Student: The target is a DUF596 domain-containing protein from Gammaproteobacteria: MIDIDEIGSSVIKSAYGLSMGSIWQHISVECADVPDNDLLRKKIFFCILFKLLDEKRIKLANRGVLWSGSIEQQIEAIQLAWPGNPSHDENDDLDDYGMWFLAKAPCGVVWLLPDGNAIWT

The starting design is a 66-residue minibinder: SMTPIEIVLDYIIRLTKRFLRVLEQIEESKDGEEKEELIELAEILFNAIKRNYPKYVELKEEEAKQ

Where do they meet?

Tutor: The binder's first helix lays Ile7 and Tyr11 against the target's helical stretch from Gly21 to Val29, while its Arg14, Arg18 and Arg21 face an acidic target loop containing Asp89 and Asp93. The second helix covers target Met99 and Leu102. All structures and outcomes here are computed, not measured, with each effect coming from a comparison of predicted interfaces.

Student: Take the mutations E34K/R51K. Binder Glu34 has no steady contact, and Arg51 hydrogen-bonds to the backbone of target Thr121. Does this variant bind more or less avidly?

Tutor: More avidly, the prediction suggests, so it becomes the incumbent. Lys51 keeps the bond and also rests against Thr121, while binder Ile44 gains target Ala103. Lys34 makes no steady contact. The slimmer lysine may fit better at 51, though either mutation could be responsible.

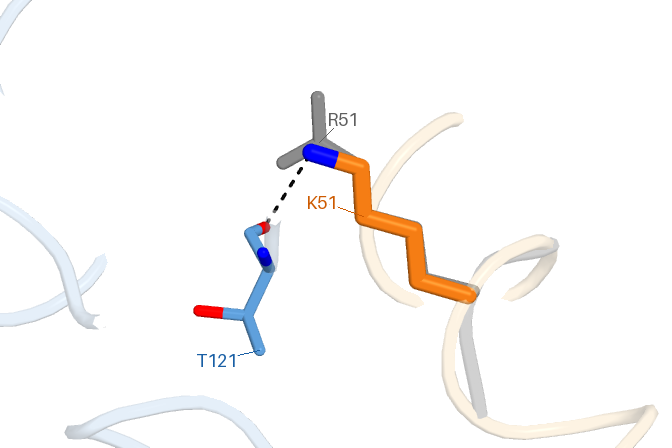
R51K beside target Thr121, with the old side chain gray, the new one orange and the target blue. Throughout, dashed lines are the polar contacts of just the one model drawn; a bond that most other predictions lack is treated as absent in the text.

Student: Binder Lys17 touches target Asp93, and Arg18 forms a salt bridge with target Asp89. How would K17E/R18L change engagement?

Tutor: It greatly weakens predicted engagement, and no reliable binding arrangement emerges. Removing two positive charges and adding a negative one probably suits the acidic loop poorly.

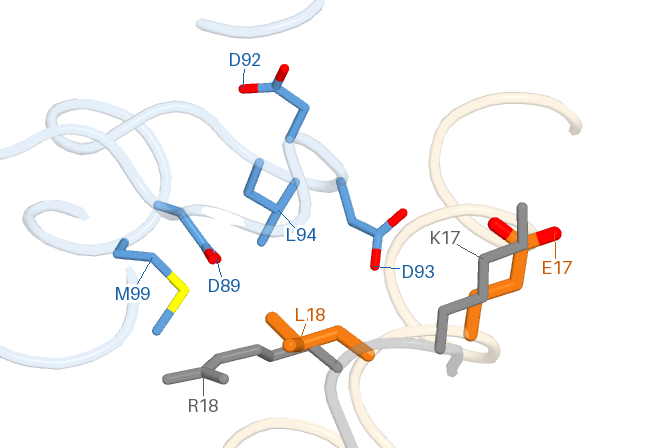
K17E/R18L with target Asp89, Asp92, Asp93, Leu94 and Met99.

Student: Binder Lys51 contacts target Thr121, and Asn52 hydrogen-bonds to target Ser22. If K51N/N52F were built, would it beat the incumbent?

Tutor: Probably not; it is expected to fall far short, with no trustworthy placement. Phenylalanine cannot make asparagine's side-chain hydrogen bond and may crowd Ser22, while Asn51 may be too short to reach Thr121.

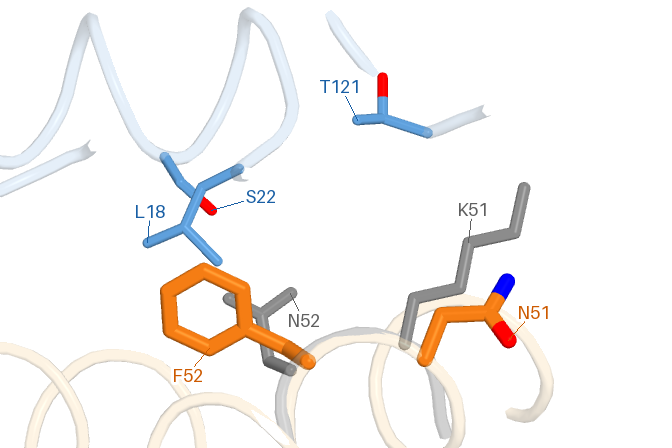
K51N/N52F laid onto the earlier design's pose, near target Leu18, Ser22 and Thr121.

Student: Binder Ile7 lies against target His26 and Val29, while Arg21 touches target Asn91 and pairs with Asp93. What does I7E/R21L do to complex formation?

Tutor: It is predicted to be strongly disfavored, and the binder's position becomes uncertain. Plausibly both swaps are mismatched, putting a charge on a largely nonpolar patch and a hydrocarbon beside an aspartate.

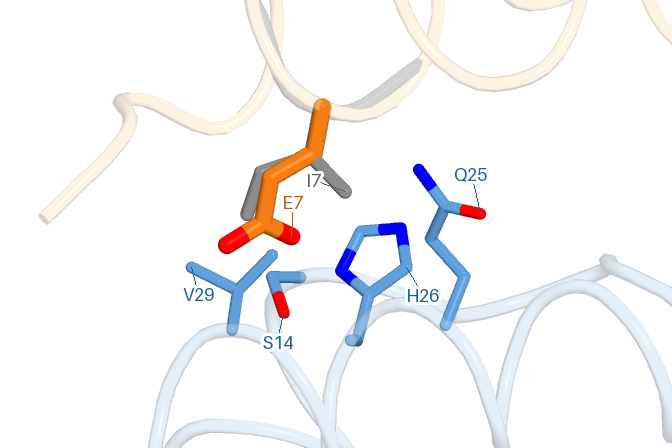
I7E laid onto the earlier design's pose, among target Ser14, Gln25, His26 and Val29.

Student: Neither Ile12 nor Leu20 of the binder steadily touches the target. In which direction does I12V/L20N push binding?

Tutor: Sharply downward in the prediction, leaving no dependable pose. Direct contacts don't explain this; smaller or more polar side chains may loosen the binder's own core.

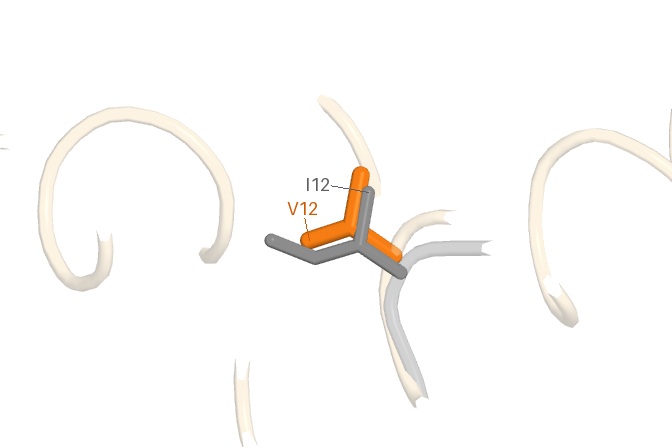
I12V, with no target residue close enough to draw.

Student: Binder Asp10 hydrogen-bonds to target Gln25, and Leu15 meets target Leu94. Is D10T/L15H an upgrade or a downgrade?

Tutor: A predicted downgrade. Thr10 keeps the bond, and His15 reaches target Leu102 and Tyr97, bonding to the latter's backbone. But the binder shifts: its Tyr11 leaves target Leu94, and its Arg14 loses a bond to the target's Asp93 backbone. The new contacts apparently fail to repay those losses.

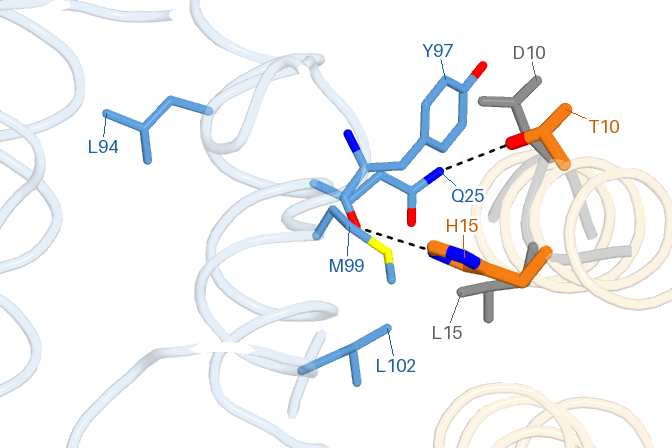
D10T/L15H with target Gln25, Leu94, Tyr97 and Leu102.

Student: Binder Met2 rests on target Val29, and Leu15 on target Leu94. After M2A/L15F, is binding more or less avid?

Tutor: Much less avid, as modelled, with no convincing docking. Alanine may give up the Val29 contact, and phenylalanine may be too bulky beside Leu94.

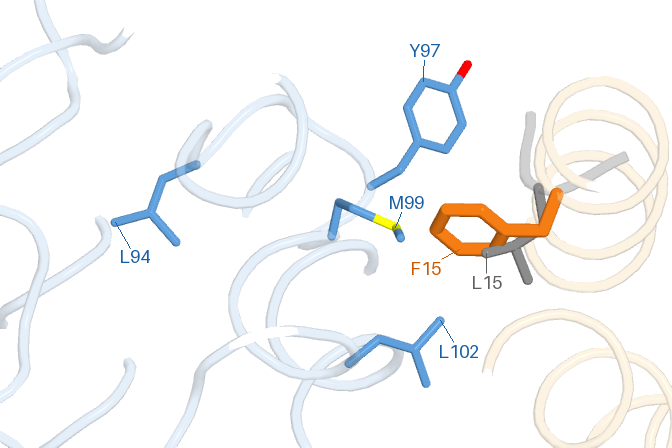
L15F with target Leu94, Tyr97, Met99 and Leu102.

Student: Binder Pro4 touches target Ser14, while Glu40 has no steady partner. How would P4N/E40Y alter engagement?

Tutor: Computed engagement weakens greatly, and the new contacts cannot be trusted. Proline's rigid ring may help both to start the first helix and to seat it, though Tyr40 could also be at fault.

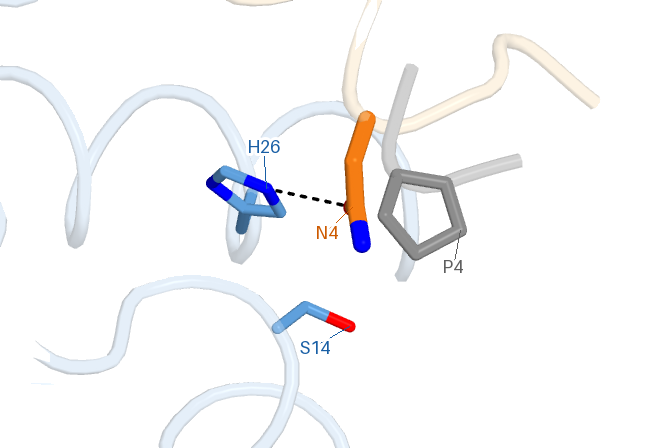
P4N near target Ser14 and His26.

Student: Binder Lys17 touches target Asp93, and Lys55 bonds to the target's Tyr16 backbone while lying along its Leu18. Would K17H/K55L beat the incumbent?

Tutor: Probably not; it is predicted to trail badly, without a settled pose. Leucine has no amino group to offer the backbone, and mostly neutral histidine probably attracts the acidic loop less than lysine does.

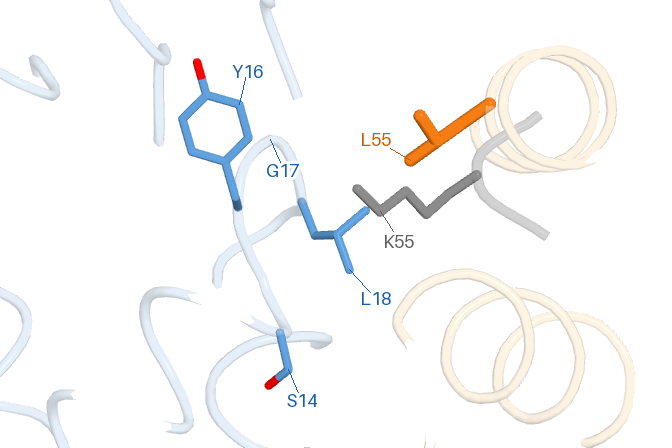
K55L with target Ser14, Tyr16, Gly17 and Leu18.

Student: Binder Leu41 sits against target Met99, and Asn47 has no lasting contact. Predict the effect of L41N/N47D on complex formation.

Tutor: It is predicted to be favored, and both mutations join the incumbent. Asn41 still meets Met99, so that contact doesn't require leucine. Asp47 finds no steady partner, but binder Arg21 gains a salt bridge to target Asp89. A subtle reseating may explain the gain, which cannot be assigned to either mutation.

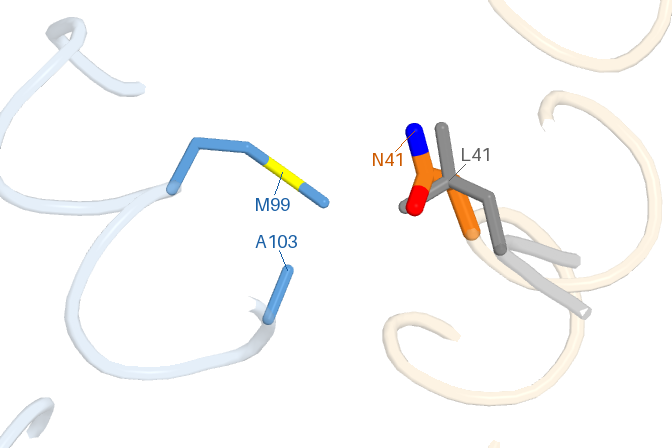
L41N beside target Met99 and Ala103.

Student: Binder Asp10 bonds to target Gln25, and Lys55 contacts target Tyr16 and Leu18. Which way does D10Y/K55S push binding?

Tutor: Steeply downward, by prediction. Tyr10 now touches target Val29, and Ser55 bonds to the target's Ser14 backbone. The binder's N-terminus gains contacts, but its Tyr11 loses target Gly21 and Leu94, suggesting that gains at the edge cannot replace central packing.

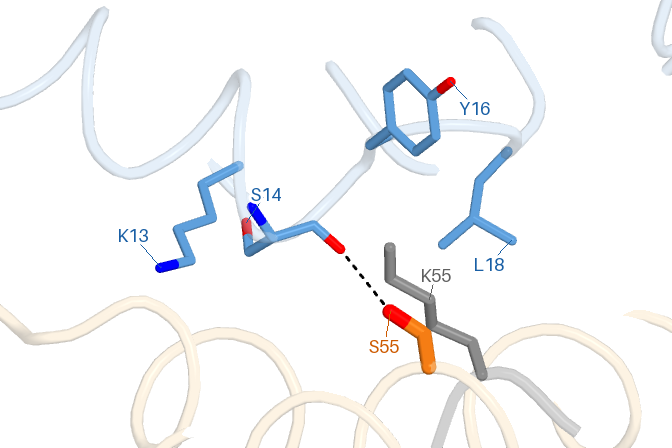
K55S with target Lys13, Ser14, Tyr16 and Leu18.

Student: Binder Ile5 and Phe46 both lack steady target contacts. Is I5T/F46L an upgrade or a downgrade?

Tutor: A large predicted upgrade, and the new incumbent. Neither new residue steadily touches the target, yet the backbone of binder Ile7 gains a hydrogen bond to target Gln25, and binder Arg14 settles against target Leu94. The effect looks indirect, perhaps through how the binder's helices pack together.

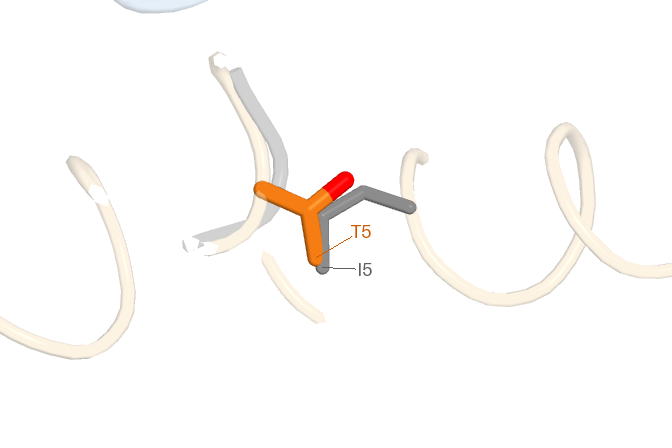
I5T, with no target residue near enough to show.

Student: Binder Arg18 now touches target Asp93, Leu94 and Met99, bonds to the Leu94 backbone and pairs with Asp96. Binder Asn41 also touches Met99. Does R18K/N41Y bind more or less avidly?

Tutor: Far less avidly, the modelling suggests. Lys18 keeps the Asp96 bridge and bonds to target Asn91, and Tyr41 spreads over target Asn91, Met99 and Ala103. However, the Leu94 backbone bond goes, as does binder Arg14's bridge to target Asp92. Lysine may be unable to hold as many partners as arginine's broad tip, or the tyrosine may displace the loop.

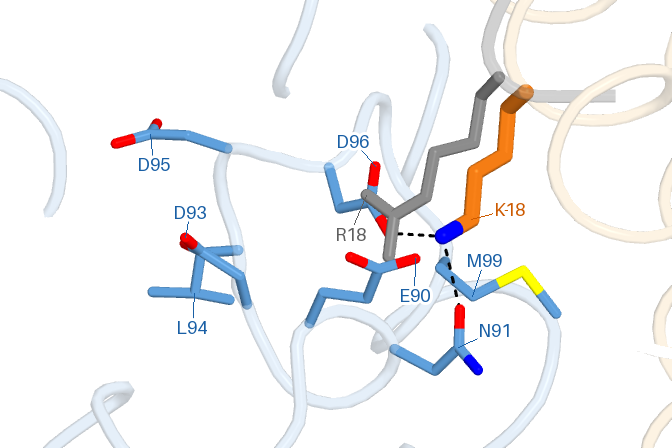
R18K amid target Asn91, Asp93, Leu94, Asp96 and Met99.

Student: Binder Leu15 contacts target Leu94, and Lys17 target Asp93. What would L15R/K17Y do to engagement?

Tutor: It is expected to weaken it greatly. Arg15 forms a salt bridge with target Asp95, but Tyr17 has no steady partner and binder Tyr11 loses Leu94. Even beside an acidic loop, a new charge pair may not make up for lost nonpolar packing.

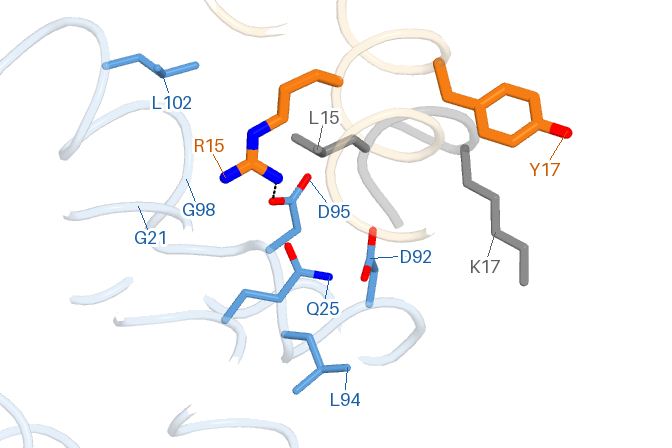
L15R/K17Y with target residues including Asp92, Leu94 and Asp95.

Student: With binder Asp10 bonded to target Gln25 and Lys17 against target Asp93, would D10L/K17H outdo the incumbent?

Tutor: Probably not; its predicted binding falls short. Leu10 only grazes target Gln25 and Val29, and His17 makes no steady contact. Binder Arg14 gains a bond to target Gln25 but loses its bridge to target Asp92, so the original polar residues may help organize their neighbors.

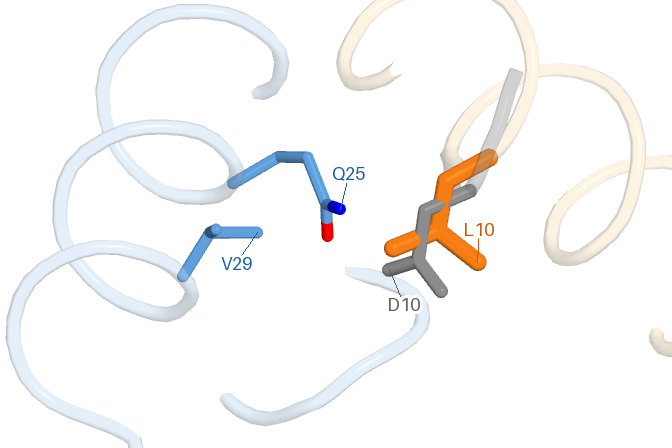
D10L near target Gln25 and Val29.

Student: Binder Met2 touches target Val29, and Arg18 contacts target Asp93, Leu94, Asp96 and Met99. How does complex formation fare with M2L/R18W?

Tutor: It is predicted to be heavily disfavored. Leu2 retains Val29, and Trp18 lies against target Asp92, Leu94 and Met99, but without arginine's salt bridge or backbone bond. Binder Arg14 also loses bonds to the loop. Bulk alone seems a poor substitute for that polar network.

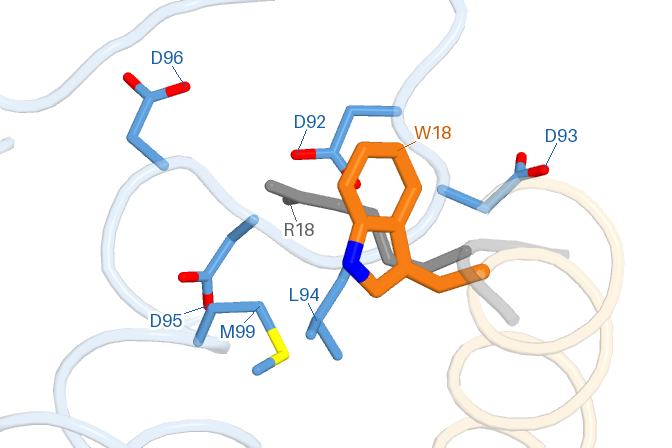
R18W with target Asp92, Leu94, Asp96 and Met99.

Student: Which design comes out best overall?

Tutor: The one carrying I5T/E34K/L41N/F46L/N47D/R51K, which has a confidently modelled interface and is predicted to bind far better than the start: SMTPTEIVLDYIIRLTKRFLRVLEQIEESKDGEKKEELIENAEILLDAIKKNYPKYVELKEEEAKQ

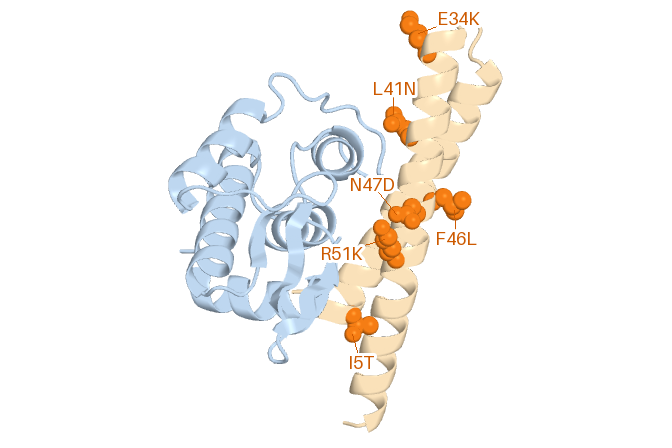
The final complex, with the target pale blue, the binder pale orange and side chains that differ from the start as orange spheres.

Student: What does this target want from a binder?

Tutor: The predictions favor a first helix with two kinds of surface. One supplies close packing: Pro4 against target Ser14, Ile7 against target His26 and Val29, and aromatic Tyr11 with medium-sized Leu15 at target Leu94. The other supplies positive charge and hydrogen bonds, with Arg14, Lys17, Arg18 and Arg21 facing the target's acidic stretch from Asp89 to Asp96.

On the second helix, they favor nonpolar Ile44, Leu45 and Ala48 over target Met99, Leu102 and Ala103. Hydrogen-bonding side chains complete the interface: binder Asp10 to target Gln25, Asn52 to target Ser22, and the long Lys55 to the target's backbone.

Because the mutations come in pairs, individual preferences remain inferences. Still, the predictions argue against removing positive charge near the loop, putting polar or bulky residues at binder position 15, or trading hydrogen bonds for hydrophobic bulk. They favor keeping the central contacts and adjusting positions around or outside the interface, with care, since changes there can move predicted binding greatly in either direction.